Engineer: The target is the KEOPS complex Pcc1-like subunit from a Euryarchaeota archaeon.

Target sequence: MQKAFLEFHHPRADVIERALKPESAEPMPKTSVRISKDGDRITLDIESQDMNGLRAAINSYLRWIDMTVRITDRIGE

Starting minibinder: MSYLFDFKISLEIEKDGKKIVFDFQKIKKPKKILVKVYGNKKIEKIVDKYIRKLKDLNEEKVEDEEDSITLFLIELVEEILNFLLKN

Analyst: All structures and binding outcomes here are computed predictions, with nothing measured experimentally.

Engineer: What does the binder mutation p.Phe7Ile do? Phe7 sits in the first strand, against target Phe8 and Leu62.

Analyst: Predicted binding is essentially unchanged. Ile7 keeps the contact with Phe8 but loses Leu62, while binder Tyr3 settles against target His10 and Pro11. The aromatic ring seems dispensable, and the starting design remains the baseline.

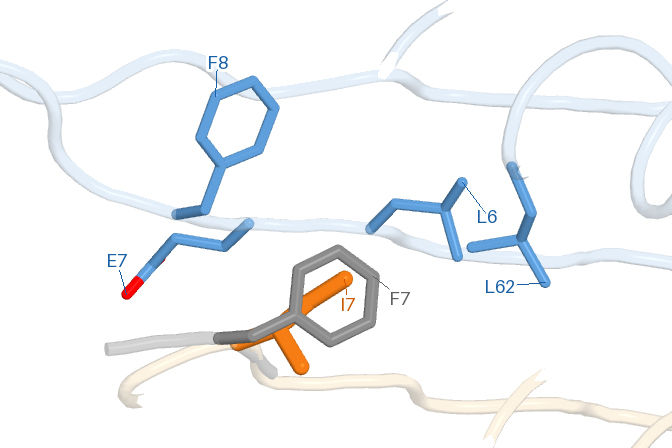
The p.Phe7Ile site with target Leu6, Glu7, Phe8 and Leu62; close-ups show the old side chain in gray, the new one in orange and target residues in blue. Here and below, any dashes link polar atoms that lie close in one sampled model; only those that persist from model to model count as bonds in the text.

Engineer: And p.Phe7Ser, putting a small polar residue beside those same hydrophobic partners?

Analyst: Again the modelled interface holds level, so Phe7 stays. Ser7 has no consistent target contact, and the binder shifts: its Ser10 now forms backbone hydrogen bonds with target Glu7 instead of Phe5. The strand can apparently pair in another register, which may offset the lost packing.

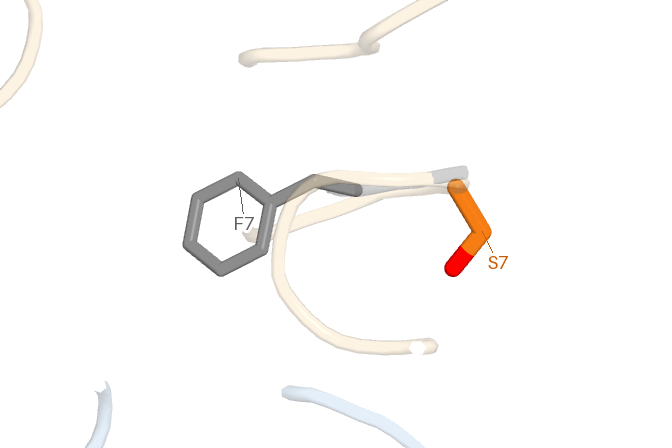
The p.Phe7Ser site, with the old binder overlaid on the new pose and no target residue near enough to draw.

Engineer: Further along that strand, Leu11 rests against target Ala4. What happens with p.Leu11Ser?

Analyst: Predicted binding is far weaker, and the mutation is dropped. The binder cannot be placed reliably, so there are no new contacts to interpret. Leucine probably supplies hydrophobic bulk, for the interface or the binder's own fold, that serine cannot.

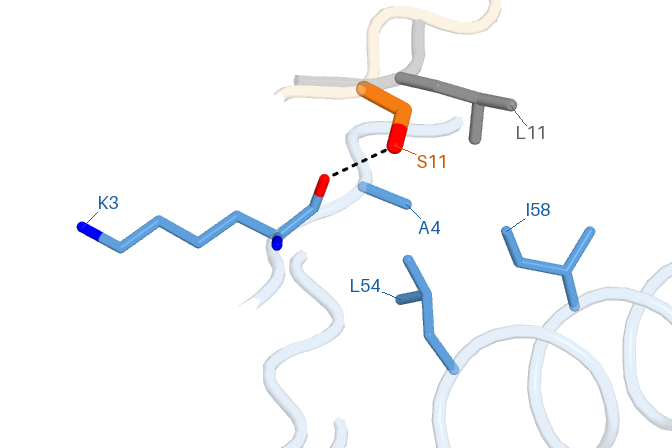
The p.Leu11Ser site with target Lys3, Ala4, Leu54 and Ile58.

Engineer: In the binder's second helix, Leu73 grazes target Leu62 and Leu84 lies against target Met51. How does p.Leu73Lys + p.Leu84Tyr fare?

Analyst: The modelled interface deteriorates, and neither is kept. Tyr84 still meets Met51, but Lys73 has no stable partner on the target. Binder Ile9 loses target Leu6, and binder Thr70 loses its hydrogen bond to target Asp66. Either the added charge or the larger ring could be responsible.

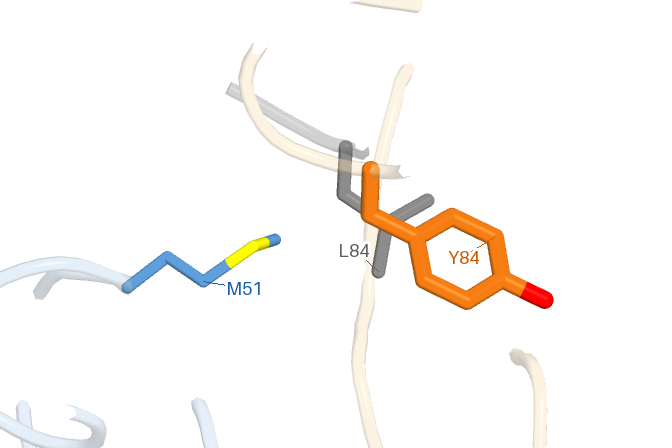
The p.Leu84Tyr site with target Met51.

Engineer: Binder Leu85 also leans on target Met51. What about p.Leu85Val?

Analyst: There is no real change in predicted binding, and the baseline stands. Val85 still reaches Met51, suggesting that a smaller hydrophobic residue suffices. The strand pairing slides here too, with binder Leu11 moving from target Ala4 to Leu6 and Ile58.

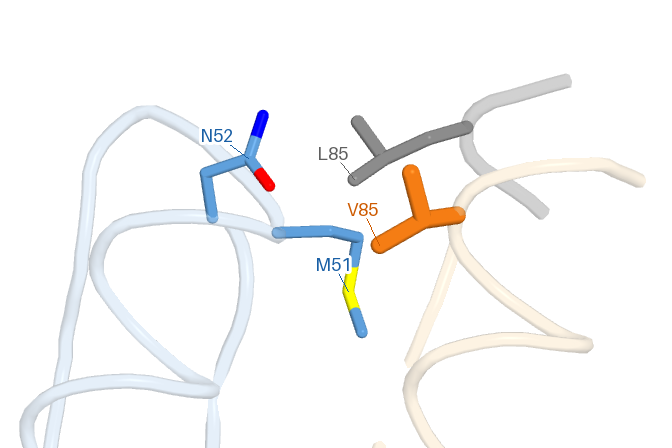
The p.Leu85Val site with target Met51 and Asn52.

Engineer: Back on the binder strand, Ile13 contacts target Gln2 and Met51. What comes of p.Ile13Leu?

Analyst: Predicted binding is much stronger, and this becomes the baseline. Leu13 only brushes target Gln2, Lys3, Met51 and Leu54, while binder Lys8 picks up target Phe5. Such light contacts do not explain so large a gain. Leucine branches farther from the backbone than isoleucine, which might fit better where strand and helices meet.

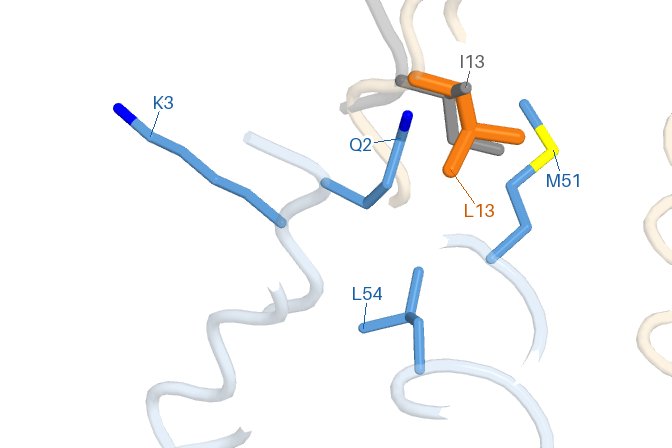
The p.Ile13Leu site with target Gln2, Lys3, Met51 and Leu54.

Engineer: With Leu13 in place, what does p.Leu84Gln do to the helix position facing target Met51?

Analyst: It gives weaker predicted binding, so Leu84 stays. Gln84 still touches Met51, but neighbouring Leu85 loses target Asn52, and binder Asp67 comes close to the similarly charged target Asp66. A polar amide is plausibly a poorer partner than leucine for methionine's nonpolar side chain.

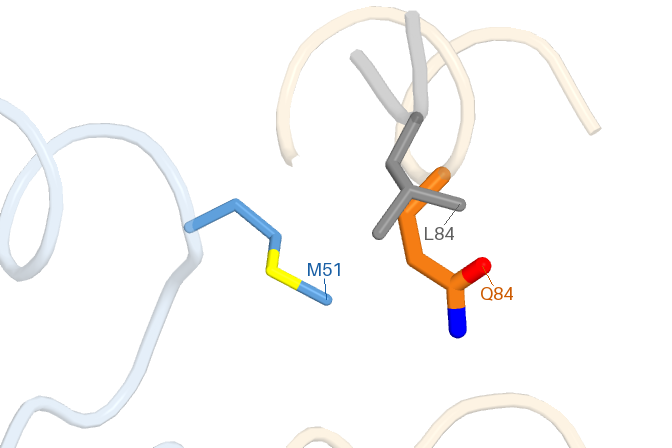
The p.Leu84Gln site with target Met51.

Engineer: What about p.Leu11Lys, at the strand position that meets target Ala4?

Analyst: The modelled interface deteriorates sharply, leaving no trustworthy placement of the binder, and Leu11 is retained. Lysine has the length that serine lacks, yet fares similarly. That suggests the site needs hydrophobic character and accommodates a charge poorly.

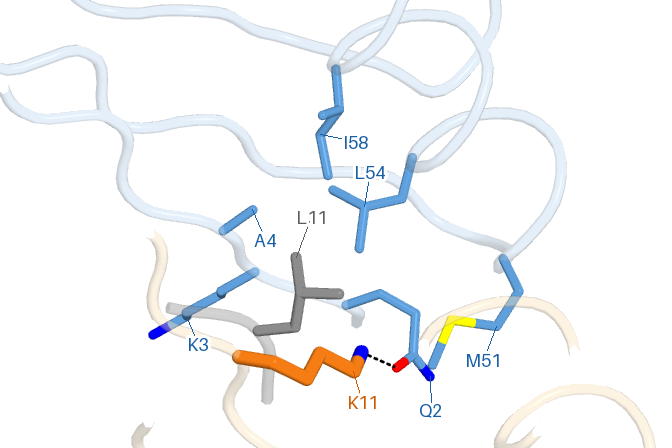
The p.Leu11Lys site with target Gln2, Lys3, Ala4, Met51, Leu54 and Ile58.

Engineer: Binder Glu14 has a backbone hydrogen bond to target Gln2, and Leu84 contacts target Met51. How does p.Glu14Gln + p.Leu84Ile turn out?

Analyst: Predicted binding is much weaker, and the pair is discarded. Both contacts survive, though binder Leu85 loses target Asn52, which hardly accounts for the drop. Removing a negative charge may matter, as may putting a beta-branched residue in a helix, but this variant cannot separate them.

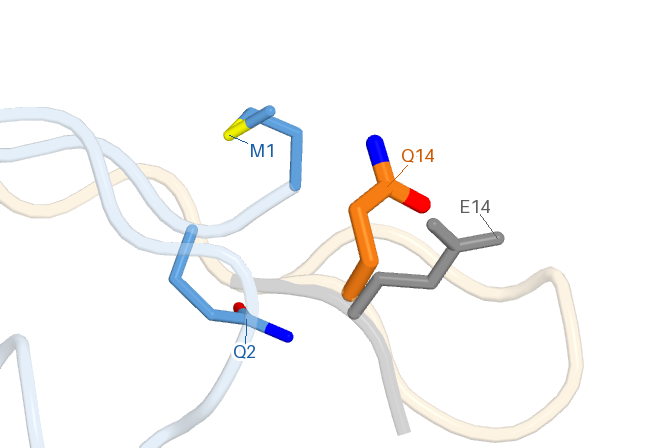
The p.Glu14Gln site with target Met1 and Gln2.

Engineer: And p.Leu84Tyr by itself, replacing the leucine against target Met51?

Analyst: The modelled interface deteriorates, so the baseline is unchanged. Tyr84 keeps Met51, and binder Leu73 gains target Phe8, but binder Phe7 loses target Leu62. Since glutamine also maintains the Met51 contact at a predicted cost, touching methionine seems insufficient: leucine's size and shape probably matter too.

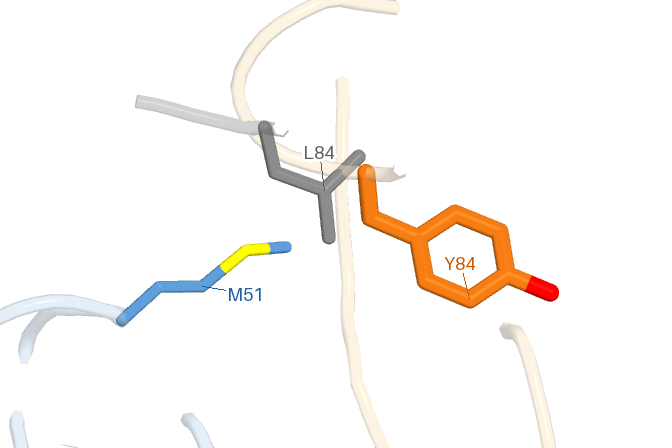
The p.Leu84Tyr site with target Met51.

Engineer: Phe5, in the loop before the binder strand, lightly touches target His9. Asp67, in the second helix, now only skims target Arg70. What does p.Phe5Tyr + p.Asp67Ser do?

Analyst: The modelled interface improves, and both mutations join Leu13 in the baseline. Tyr5 lies against His9, pairs with its backbone and hydrogen-bonds to target Asp40. Binder Ser2 and Tyr3 gain hydrogen bonds to target Asp73, and binder Leu4 meets target Phe8. Ser67 sits loosely by target Asp66 and Arg70. The added hydroxyl may anchor the loop, and serine may ease repulsion near Asp66, but neither mutation can be credited alone.

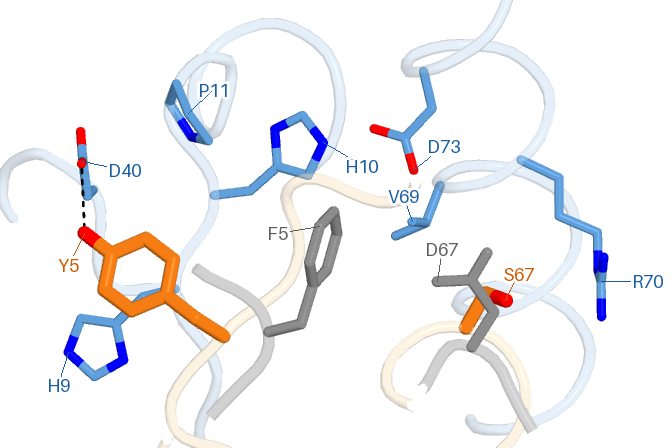
The p.Phe5Tyr + p.Asp67Ser sites with target His9, His10, Pro11, Asp40, Val69, Arg70 and Asp73.

Engineer: Binder Ser10 pairs with target Phe5 through the backbone. What is the effect of p.Ser10Glu?

Analyst: Predicted binding is far weaker, so serine stays. Glu10 preserves the backbone pairing, but binder Ser2 loses target Asp73, and binder Tyr3 loses target His10 and Pro11. A longer, charged side chain may sit badly beside Phe5, although the link to those distant losses is unclear.

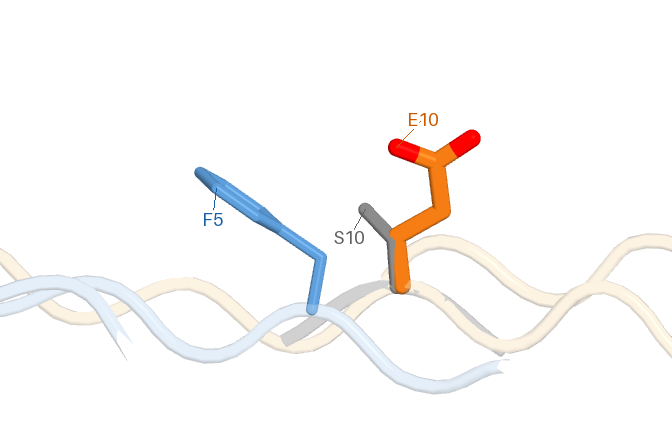
The p.Ser10Glu site with target Phe5.

Engineer: Near the binder's helix end, Asn82 has a faint contact with target Arg55, and Leu85 rests on target Met51 and Asn52. What about p.Asn82Leu + p.Leu85Ile?

Analyst: The modelled interface is about as good as before, and the pair is not adopted. Leu82 lies against Arg55, presumably along its nonpolar stem, and Ile85 keeps both partners. As with valine, position 85 seems to accept a different branched hydrophobic residue.

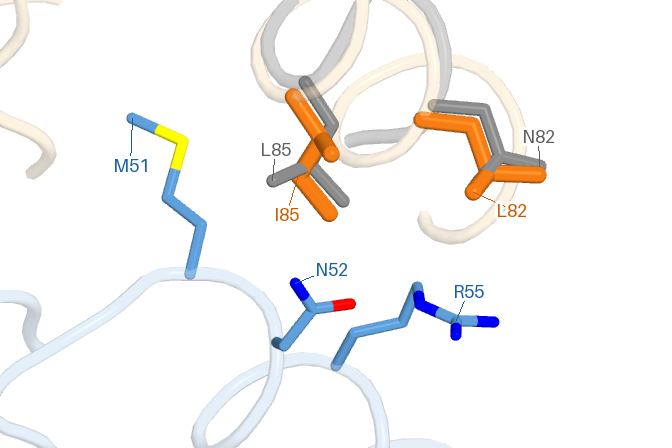
The p.Asn82Leu + p.Leu85Ile sites with target Met51, Asn52 and Arg55.

Engineer: Binder Leu13 lightly contacts target Gln2, Lys3, Met51 and Leu54. How does p.Leu13Arg compare?

Analyst: It brings a large deterioration in the modelled interface, and Leu13 remains. Arg13 presses against Gln2 and Met51, but neighbouring Glu14 loses its backbone hydrogen bond to Gln2. A long, charged residue probably disrupts this partly hydrophobic corner. Given that isoleucine also trails leucine, both shape and polarity appear to count.

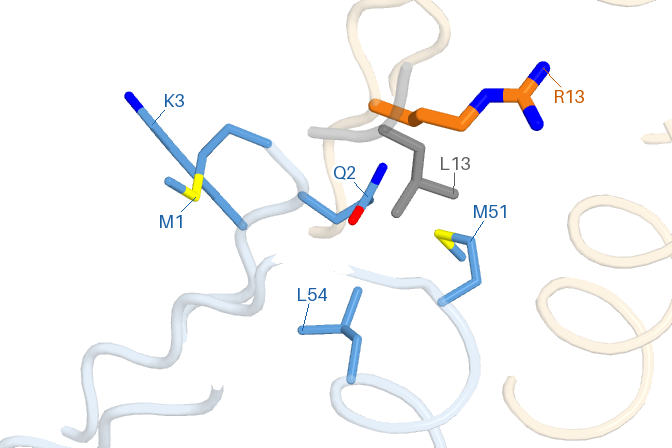
The p.Leu13Arg site with target Met1, Gln2, Lys3, Met51 and Leu54.

Engineer: Thr70, on the binder's second helix, hydrogen-bonds to target Asp66. What happens with p.Thr70Ile?

Analyst: Predicted binding stays about the same, and the baseline keeps threonine. Ile70 gives up the hydrogen bond and instead packs against target Leu62 and Asp66. The added nonpolar contact may compensate for the lost polar one.

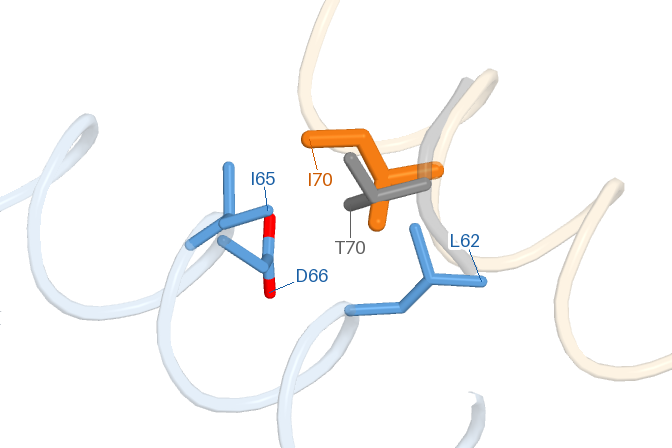
The p.Thr70Ile site with target Leu62, Ile65 and Asp66.

Engineer: Its neighbour Leu71 lies against target Asp66. And p.Leu71Asp?

Analyst: The modelled interface is effectively unchanged, so Leu71 stays. Asp71 brings a negative charge near Asp66, while binder Glu66 gains a backbone hydrogen bond with target Arg70. Solvent exposure or that nearby arginine could soften the expected repulsion.

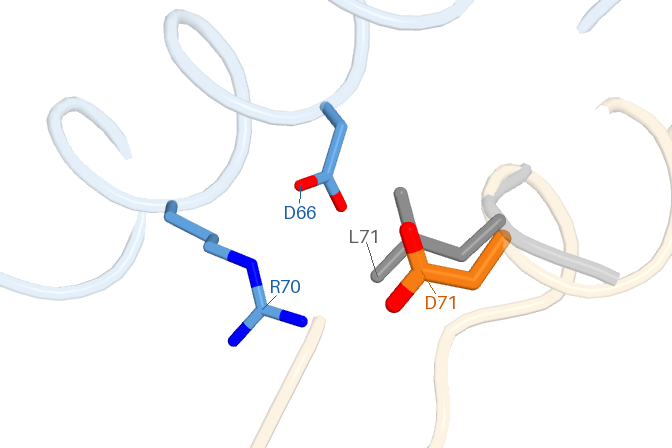
The p.Leu71Asp site with target Asp66 and Arg70.

Engineer: Binder Leu81, in the same helix, sits against target Met51 and Arg55. What does p.Leu81Phe do?

Analyst: Predicted binding is weaker, and the mutation is set aside. Phe81 keeps both partners and also reaches target Leu54 and Ile58. At the other end, however, binder Ser2, Tyr5 and Asp6 lose hydrogen bonds to target Asp73, Asp40 and His9, respectively. The larger ring may tilt the binder, gaining local packing at the loop's expense.

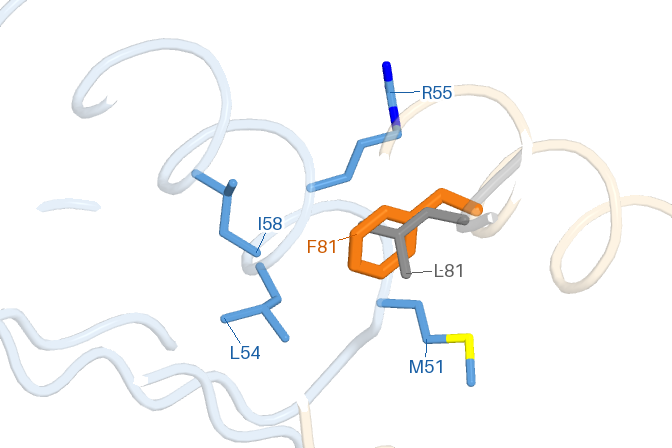
The p.Leu81Phe site with target Met51, Leu54, Arg55 and Ile58.

Engineer: Which design comes out best overall?

Analyst: The one carrying p.Phe5Tyr + p.Ile13Leu + p.Asp67Ser. Its interface is modelled with confidence, and predicted binding is much stronger than at the start.

Final sequence: MSYLYDFKISLELEKDGKKIVFDFQKIKKPKKILVKVYGNKKIEKIVDKYIRKLKDLNEEKVEDEESSITLFLIELVEEILNFLLKN

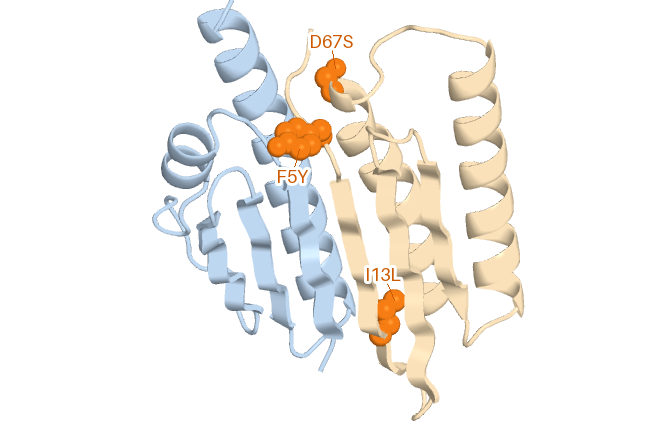
The final complex, with the target in pale blue, the binder in pale orange and side chains that differ from the start as orange spheres.

Engineer: So what does this target want from a binder?

Analyst: The predictions favor a strand pairing with the target's backbone from Gln2 to His9, alongside a helix covering the target's helical face. On the binder strand, they favor leucine at 11 and 13 and a small serine at 10. On the helix, leucines at 81 and 84 suit the patch around target Met51. Binder Ile74 and Val77 cover target Leu62 and Ile58, and binder Glu78 forms a salt bridge with target Arg55, though these positions are not varied.

The modelled interface also benefits from Tyr5 together with Ser67, with the opening loop hydrogen-bonding to target His9, Asp40 and Asp73. Binder positions 7, 70, 71, 82 and 85 look more forgiving.

The predictions argue against serine or lysine at 11, glutamate at 10, arginine at 13, aromatic rings at 81 or 84, and glutamine at 84. Around target Met51, they favor a well-fitting aliphatic side chain over one that simply touches more.